The target is an exonuclease domain-containing protein from Streptomycetaceae, possibly just one domain of it.

Target (residues given without a prefix): MAYNATFDLTLLSAELRRYGLPSLRERLDGRDPAPVIDPYTIDRWVDRYRRGKRNLEAVCTEYGVPLDAAHDATADALAAARLAAAIAHRHPKIAALGPAELHRRQIEWYAAWAADFQSFLRRKGDTAAVVDGTWPLREPADETV

Starting antibody Fv (heavy chain H: and light chain L:, each numbered sequentially): VH: EVQLQESGPSLVKPSQTLSLTCSVTGDSFDYGAYSWIRKFPGNKLEYMGYIDANEKTEYHPSLKSRISITRDTSKNQYYLQLNSVTTEDTATYYCASYQLEVWGAGTTVTVSS VL: DIVLTQSPATLSVTPGDSVSLSCRASQSIGVNLHWYQQKSHESPRLLIKYATKPLSGIPSRFSGSGSGTDFTLSINSVETEDFGMYFCQQDYNDTYTFGGGTKLEIK

Here is the predicted structure of the unmutated complex.
Amino acid sequence: MAYNATFDLTLLSAELRRYGLPSLRERLDGRDPAPVIDPYTIDRWVDRYRRGKRNLEAVCTEYGVPLDAAHDATADALAAARLAAAIAHRHPKIAALGPAELHRRQIEWYAAWAADFQSFLRRKGDTAAVVDGTWPLREPADETV
Amino acid sequence: EVQLQESGPSLVKPSQTLSLTCSVTGDSFDYGAYSWIRKFPGNKLEYMGYIDANEKTEYHPSLKSRISITRDTSKNQYYLQLNSVTTEDTATYYCASYQLEVWGAGTTVTVSS
Amino acid sequence: DIVLTQSPATLSVTPGDSVSLSCRASQSIGVNLHWYQQKSHESPRLLIKYATKPLSGIPSRFSGSGSGTDFTLSINSVETEDFGMYFCQQDYNDTYTFGGGTKLEIK
Repeated sequence: MAYNATFDLTLLSAELRRYGLPSLRERLDGRDPAPVIDPYTIDRWVDRYRRGKRNLEAVCTEYGVPLDAAHDATADALAAARLAAAIAHRHPKIAALGPAELHRRQIEWYAAWAADFQSFLRRKGDTAAVVDGTWPLREPADETV
Repeated sequence: EVQLQESGPSLVKPSQTLSLTCSVTGDSFDYGAYSWIRKFPGNKLEYMGYIDANEKTEYHPSLKSRISITRDTSKNQYYLQLNSVTTEDTATYYCASYQLEVWGAGTTVTVSS
Repeated sequence: DIVLTQSPATLSVTPGDSVSLSCRASQSIGVNLHWYQQKSHESPRLLIKYATKPLSGIPSRFSGSGSGTDFTLSINSVETEDFGMYFCQQDYNDTYTFGGGTKLEIK
């Protein structure tokens, strides 16, 4: 499980290419990693209008999940897993989904969020705004933006 | 700090349309979602519906045929219209943030001949 | 609709008493229950969200418990400022509903 999975997976794929190795998508024969459980994407959909920040610390506080003040990658991964469980406990619609279906639903949820945010930016005056709705792994060319 | 304030008529005749305004200050209105709630005589509360930043709405099923919630981002306002009112629509009307954490002061509307 | 039944309808107490207010749901709603206070001439104030989580700034004498169908708001050592109406509200589904309320009044 990874919190805000597009960031971590895109970075990993870019690092593989930088060292001349096959990207994640190439290693998977053009497929995305699956199943991915991303509490960031899930929380944004189930509680889309909750005010405030959606970083790992803030969402852990919302769900009562402990997170060490000096957290590292292991602590963050554990917190993300506990957060996924806490979200499922609070929201039966999430608890009813198996991992494969939850993965497919996150693709749709992230894309819908990106489209809504793009519309918002364009209404605010950035008429050329583009928000990439690809999840969990963005195209290798994404790094040029 | 977000603040909400209702405004509109205090008296509406039966069969007319009730129109209320909620003014929002101290918040990024453009990004927020907002709700309408009413309290009947006898202290019964009813959630009426909401509108989000993209003007998407959801309404309580019992009101769908006669309710409309709209917004004007340039004025930091959102609106309630309730068509074909009866005396049973007499209530105190509240605007609130989507999660009902911040409420307006409420405005009492009487539906009477 | 999910019906929330609050009991008692009225609770008369002396400041310093400890009290429990009940909210019962017509079906399981997990932890999707929230508690509000409304004093005379004021708008509702959210006290407890998701059955047990007090909002920031809520006095520690307020606590919530329960899950599923049976929920309780507890006030340990009632103060004079606590008198008023208390409502539960569910957001388990898209048809949000409120309980009928409990009036907390001075004996």

Every structure and outcome here is a computed prediction, and none has been tested in the lab.

## Step 1: Light chain position 32

The binder is changed by L:N32Q, and a large gain in predicted binding follows. In CDR-L1, L:Asn32 only grazes the target's Arg90. Glutamine offers the same amide on a side chain one carbon longer, and it hydrogen-bonds to both the Arg90 backbone and His91. The extra reach probably explains the gain, although H:Asn54 also picks up a bond to the Asp116 backbone. This design becomes the running best.

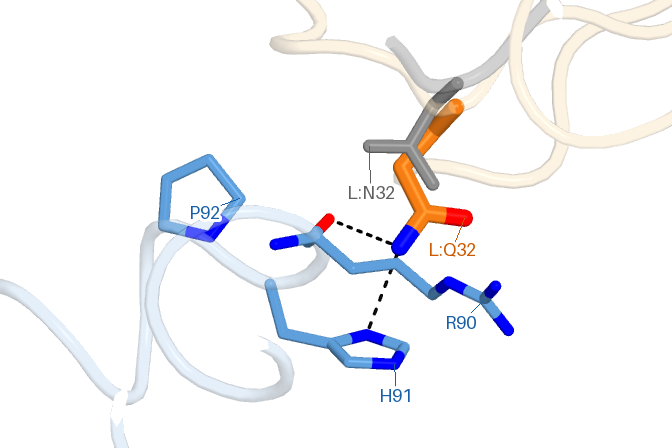
L:N32Q beside Arg90, His91 and Pro92, with the old side chain in gray, the new one in orange and target residues in blue. Throughout, dashed lines are the polar contacts of just the one model drawn; the description keeps to bonds found in a majority of the models.

## Step 2: CDR-L2 and CDR-L3

The variant with L:K53Y and L:Y92E shows far poorer predicted binding. In the running best, L:Lys53 forms a salt bridge with Glu62 and bonds to its backbone, despite sitting near the positive Arg90. L:Tyr92 rests against Pro92.

The variant cannot be placed reliably on the target, so its contacts are unknown. Tyrosine cannot make a salt bridge and glutamate is a poor partner for a proline ring, so either mutation could be responsible. Neither is kept.

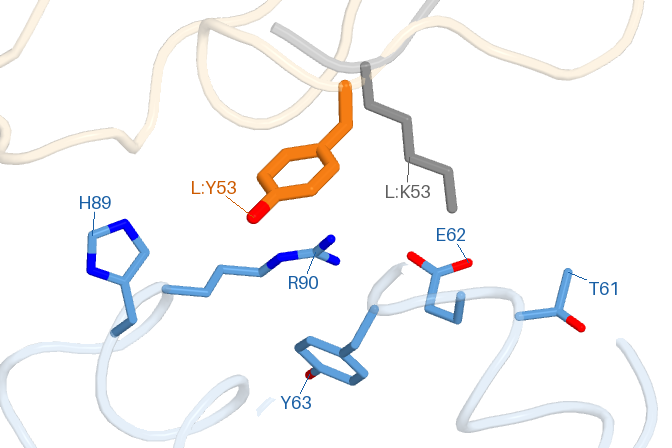
L:K53Y with Thr61, Glu62, Tyr63, His89 and Arg90.

## Step 3: Four hydrophobic substitutions

With H:D27L, L:V31I, L:Y50F and L:Y92I, predicted affinity drops sharply, and no dependable binding mode emerges. H:Asp27 in CDR-H1 loses the charge it uses to pair with Arg51. The other mutations reshape L:Val31 and L:Tyr50, which both lie against Arg90, and remove the ring that covers Pro92. Even mild substitutions may add up to a poor fit, and the running best stands.

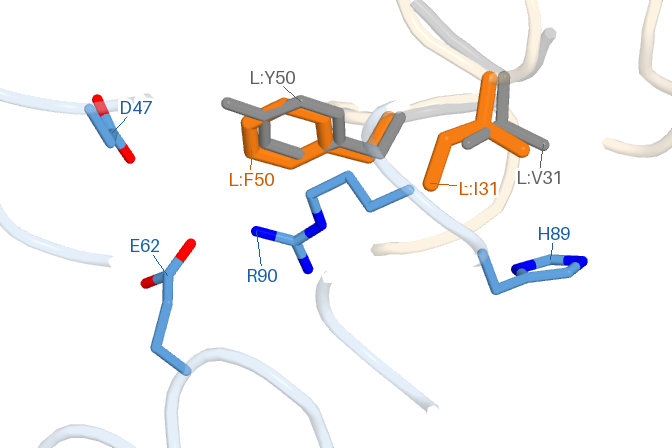
L:Y50F and L:V31I laid onto the earlier pose, with Asp47, Glu62, His89 and Arg90.

## Step 4: CDR-H1 and the neighbors of Arg90

Next come H:D27S, H:F29I, L:V31P and L:Y50L, and the computed verdict is strongly destabilizing for binding. The variant's position on the target is uncertain. Serine gives up the salt bridge to Arg51, proline may bend CDR-L1, and leucine offers Arg90 no aromatic face. H:Phe29 has no lasting target contact, though it could support its own loop. All four are dropped.

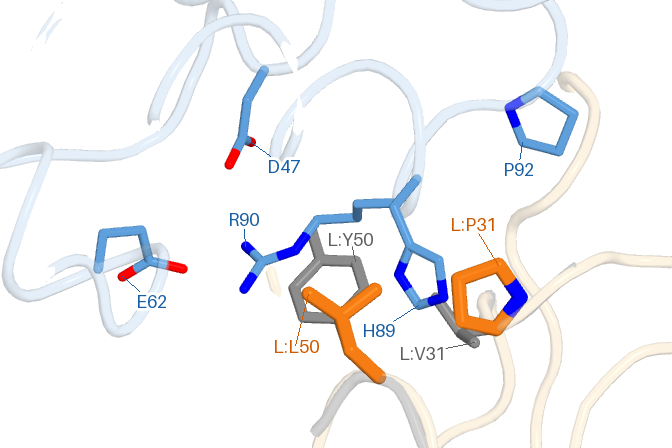
L:Y50L and L:V31P laid onto the earlier pose, with Asp47, Glu62, His89, Arg90 and Pro92.

## Step 5: Rearranging charges

The binder takes H:K56E, L:K49R, L:Y50E and L:K53Y, and predicted binding is severely impaired. The three lysines all form salt bridges: H:Lys56 in CDR-H2 with Asp116, and framework residue L:Lys49 and L:Lys53 with Glu62.

Only the arginine stays positive, while the new glutamates could repel Asp116 and Glu62, and one replaces the ring against Arg90. With no trustworthy structure for the variant, these remain guesses. The running best is unchanged.

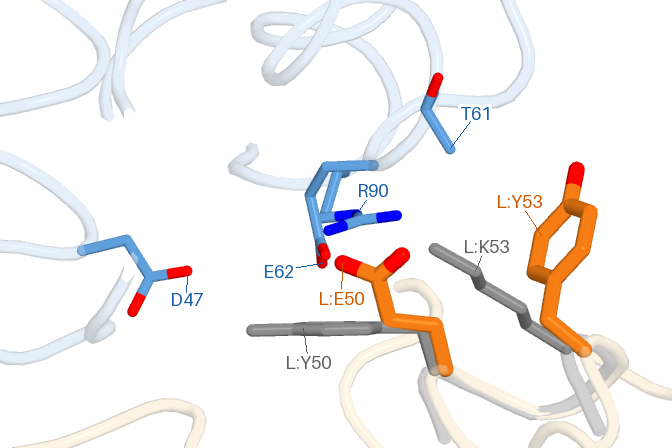
L:K53Y and L:Y50E laid onto the earlier pose, with Asp47, Thr61, Glu62 and Arg90.

## Step 6: CDR-H2 and CDR-H3

The H:A53H and H:E101D variant shows better predicted binding. H:Ala53 touches only Phe120, whereas histidine nestles against Tyr49, Asp116 and Phe120 and hydrogen-bonds to Asp116. A polar ring seems well suited to this mix of aromatic and acidic neighbors. In CDR-H3, H:Glu101 has no stable contact, but the shorter aspartate forms a salt bridge with Arg51.

H:Asn54 also gains contacts with Asp116 and Ser119. In exchange, the H:Asp27 and H:Lys56 salt bridges disappear, as does a bond from H:Gln99 to Asp47. Both mutations enter the running best and share the credit.

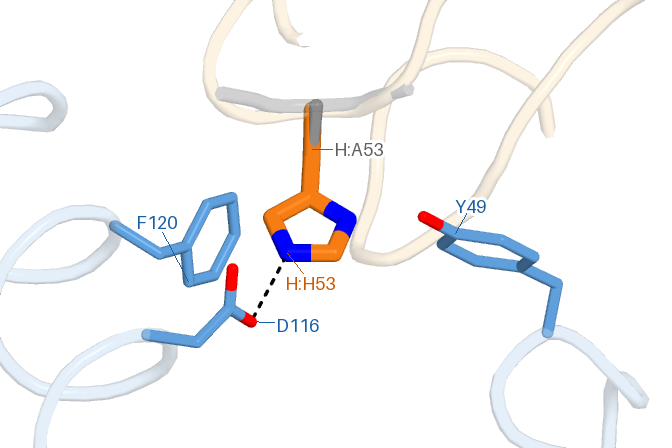
H:A53H with Tyr49, Asp116 and Phe120.

## Step 7: All three heavy chain loops

Combining H:Y31Q, H:Y50W, H:H53K and H:S97R sends predicted affinity steeply down, leaving no credible pose. Two rings are removed: H:Tyr31, which lies against Phe117 and Phe120, and the newly added H:His53. Tryptophan may crowd Tyr49, which H:Tyr50 already touches, and arginine puts a positive charge where H:Ser97 brushes Arg51. Any of these could contribute, and none is carried forward.

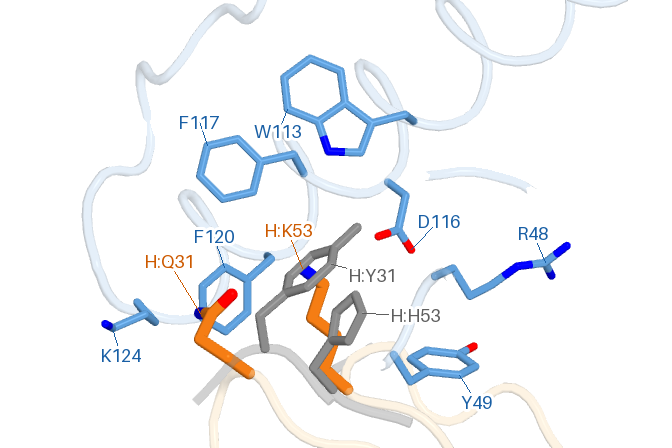
H:H53K and H:Y31Q laid onto the earlier pose, with Arg48, Tyr49, Trp113, Asp116, Phe117, Phe120 and Lys124.

## Step 8: Heavy chain positions 98 and 99

For H:Y98W with H:Q99L, the predicted verdict is a large loss of binding. Tryptophan still meets Tyr49, as H:Tyr98 does. Leucine keeps the contact that H:Gln99 makes with Arg50, but cannot reproduce its hydrogen bonds to Arg51 and the Tyr49 backbone.

The binder also shifts, and CDR-H2 loses contacts with Phe120 and Arg123. This highly charged target loop probably prefers a polar partner, though the larger ring could also be at fault. The pair is discarded.

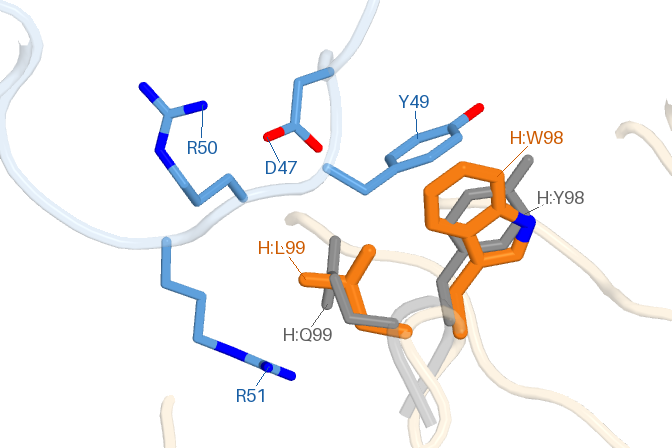
H:Q99L and H:Y98W with Asp47, Tyr49, Arg50 and Arg51.

## Step 9: Another pair at 98 and 99

The binder is changed by H:Y98M and H:Q99W, and a major impairment in predicted binding follows. This time there is no reliable structure to inspect. Methionine takes away the ring facing Tyr49, and tryptophan replaces a flexible amide with a bulky group that may not fit beside Arg50 and Arg51. The running best stays.

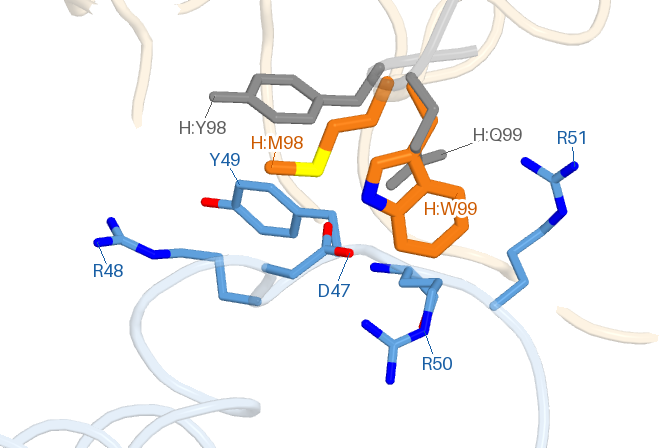
H:Q99W and H:Y98M laid onto the earlier pose, with Asp47, Arg48, Tyr49, Arg50 and Arg51.

## Step 10: Two glutamines

The variant carrying H:N54Q and L:G30Q shows much poorer predicted binding. H:Asn54 hydrogen-bonds to the Asp116 side chain and to the backbones of Asp116 and Phe120, while touching Ser119 and Phe120. Glutamine keeps only a faint contact with Asp116.

In CDR-L1, L:Gln30 reaches Pro92, which glycine does not, but the variant still falls well short and is dropped. Lengthening an amide helped in step 1, where there was a gap to close. Here it probably disrupts an existing fit.

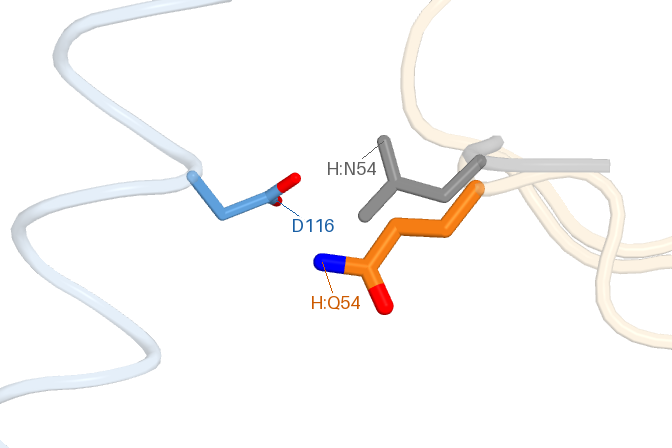
H:N54Q with Asp116, the old binder laid onto the new pose.

## Step 11: Heavy chain positions 31 and 54

With H:Y31D and H:N54Y, predicted affinity goes down. Aspartate makes no sustained contact where H:Tyr31 meets Phe117 and Phe120. Tyrosine at H:54 rests on Asp116 and Phe120 but makes none of asparagine's hydrogen bonds, and H:His53 loses its hold on Asp116 too. The new ring apparently cannot make up for these losses, so neither mutation is kept.

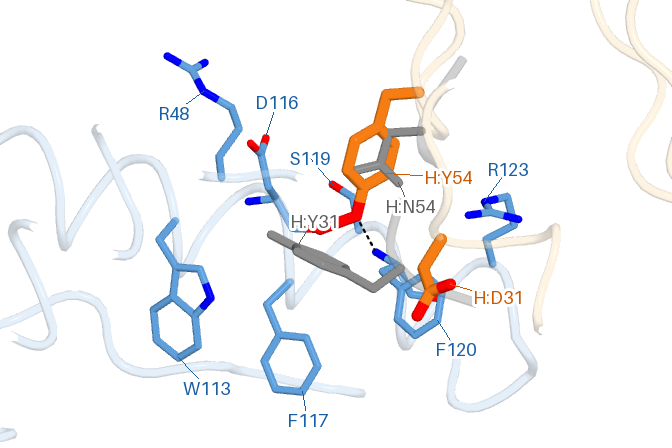
H:N54Y and H:Y31D with Arg48, Trp113, Asp116, Phe117, Ser119, Phe120 and Arg123.

## Step 12: Around Tyr49, plus CDR-L1

The mutations are H:Y50S, H:Y98F, H:Q99N and L:I29R, and the computed verdict is stabilizing for binding. H:Phe98 preserves the contact with Tyr49, suggesting the hydroxyl is dispensable. H:Asn99 trades glutamine's contacts with Tyr49, Arg50 and Arg51 for a hydrogen bond to Asp47. H:Ser50 lets go of Tyr49, and neither residue at L:29 steadily touches the target.

Elsewhere, L:Gln32 regains its bond to the Arg90 backbone, L:Lys53 bonds to the Thr61 backbone, and H:Asp52 no longer sits close to the like-charged Asp116. Some CDR-H2 contacts are lost, however, and the contacts do not clearly explain the gain. All four mutations join the running best.

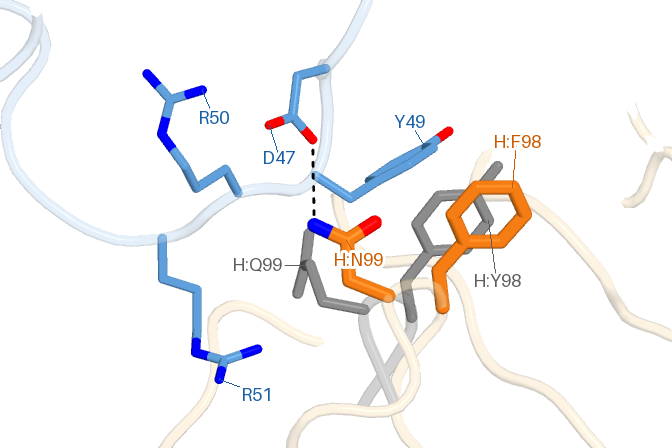
H:Q99N and H:Y98F with Asp47, Tyr49, Arg50 and Arg51.

## Step 13: All three light chain loops

The binder receives L:V31I, L:Y50F, L:K53R and L:Y92R, and predicted binding suffers badly. L:Ile31 and L:Phe50 still touch Arg90 but lose His89 and His91, respectively. L:Arg53 keeps the bond to Thr61 without lysine's contact with Glu62, and L:Arg92 hardly reaches Pro92.

On the heavy chain, H:Asp30 and H:Tyr31 also come away from Phe120. Many small losses seem to accumulate, and the variant is set aside.

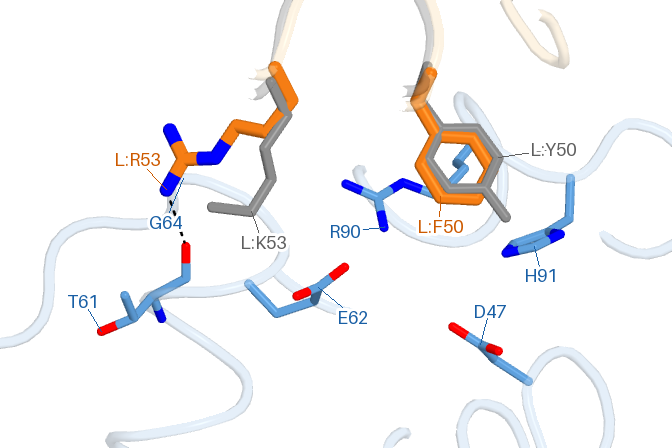
L:K53R and L:Y50F with Asp47, Thr61, Glu62, Gly64, Arg90 and His91.

## Step 14: Two tyrosines

The H:Y31F and L:Y50S variant shows far weaker predicted binding. H:Phe31 stays against Phe117 and Phe120 and also touches Arg48 and Asp116, but lacks the hydroxyl that bonds to Arg48. H:His53 picks up a bond to that arginine instead.

L:Ser50 retains Arg90 and loses His91. The missing hydroxyl on one chain, the missing ring on the other, or both may be responsible. The running best keeps both tyrosines.

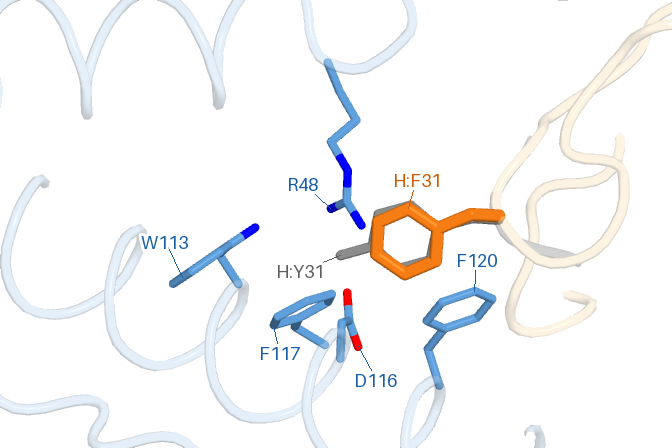
H:Y31F with Arg48, Trp113, Asp116, Phe117 and Phe120.

## Step 15: Heavy chain position 97

With H:S97L, predicted affinity is essentially flat. Serine only skims Arg51, while leucine lies against it. H:His53 regains Phe120 and H:Asp52 forms a salt bridge with Arg48, but that aspartate also comes close to Asp116 again. The gains and the repulsion may cancel, and the mutation is not adopted.

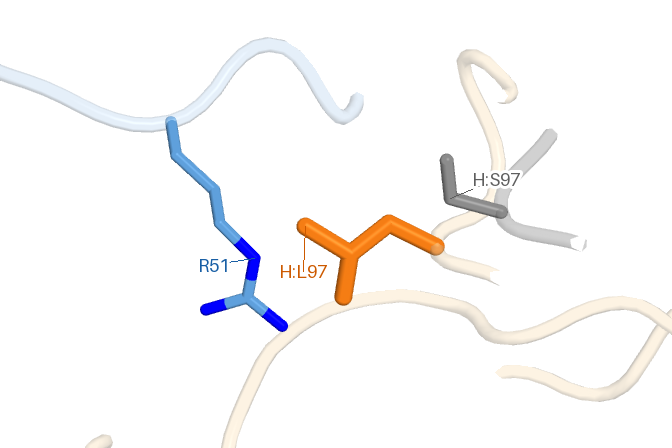
H:S97L with Arg51.

## The final design

The best design overall comes from step 12 and carries L:I29R, L:N32Q, H:Y50S, H:A53H, H:Y98F, H:Q99N and H:E101D. It is predicted to bind far better than the starting antibody, with a confidently modelled interface.

Final sequence: VH: EVQLQESGPSLVKPSQTLSLTCSVTGDSFDYGAYSWIRKFPGNKLEYMGSIDHNEKTEYHPSLKSRISITRDTSKNQYYLQLNSVTTEDTATYYCASFNLDVWGAGTTVTVSS VL: DIVLTQSPATLSVTPGDSVSLSCRASQSRGVQLHWYQQKSHESPRLLIKYATKPLSGIPSRFSGSGSGTDFTLSINSVETEDFGMYFCQQDYNDTYTFGGGTKLEIK

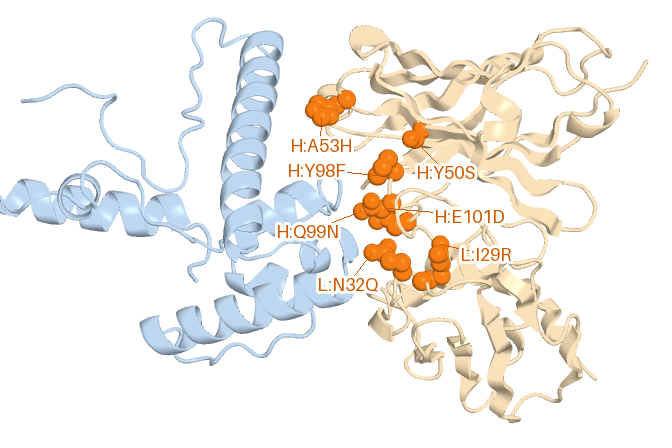
The whole final complex, with the target in pale blue, the binder in pale orange and side chains that differ from the start as orange spheres.

## What this target wants

On the light chain, the predictions favor glutamine at L:32, long enough to reach the Arg90 backbone. This is the only gain traced to a single mutation. Around it, they favor keeping L:Val31 and L:Tyr50 against the stretch from His89 to His91, L:Tyr92 on Pro92, and lysines at L:49 and L:53 near Glu62. L:Asp94 adds a salt bridge to Lys93.

On the heavy chain, they favor rings facing the target's aromatics: H:Tyr31 against Phe117 and Phe120, and H:His53 and H:Phe98 against Tyr49. Compact polar side chains suit the charged residues, with H:His53 and H:Asn54 bonding to Asp116, H:Asn99 to Asp47, and H:Asp101 pairing with Arg51.

The predictions argue against larger residues at H:54, hydrophobic ones at H:99, and replacing H:Tyr31, L:Tyr50, L:Tyr92 or L:Lys53. Those mutations all came in combinations, so the blame for each is uncertain. Extra contact alone, as at H:97, need not improve predicted binding.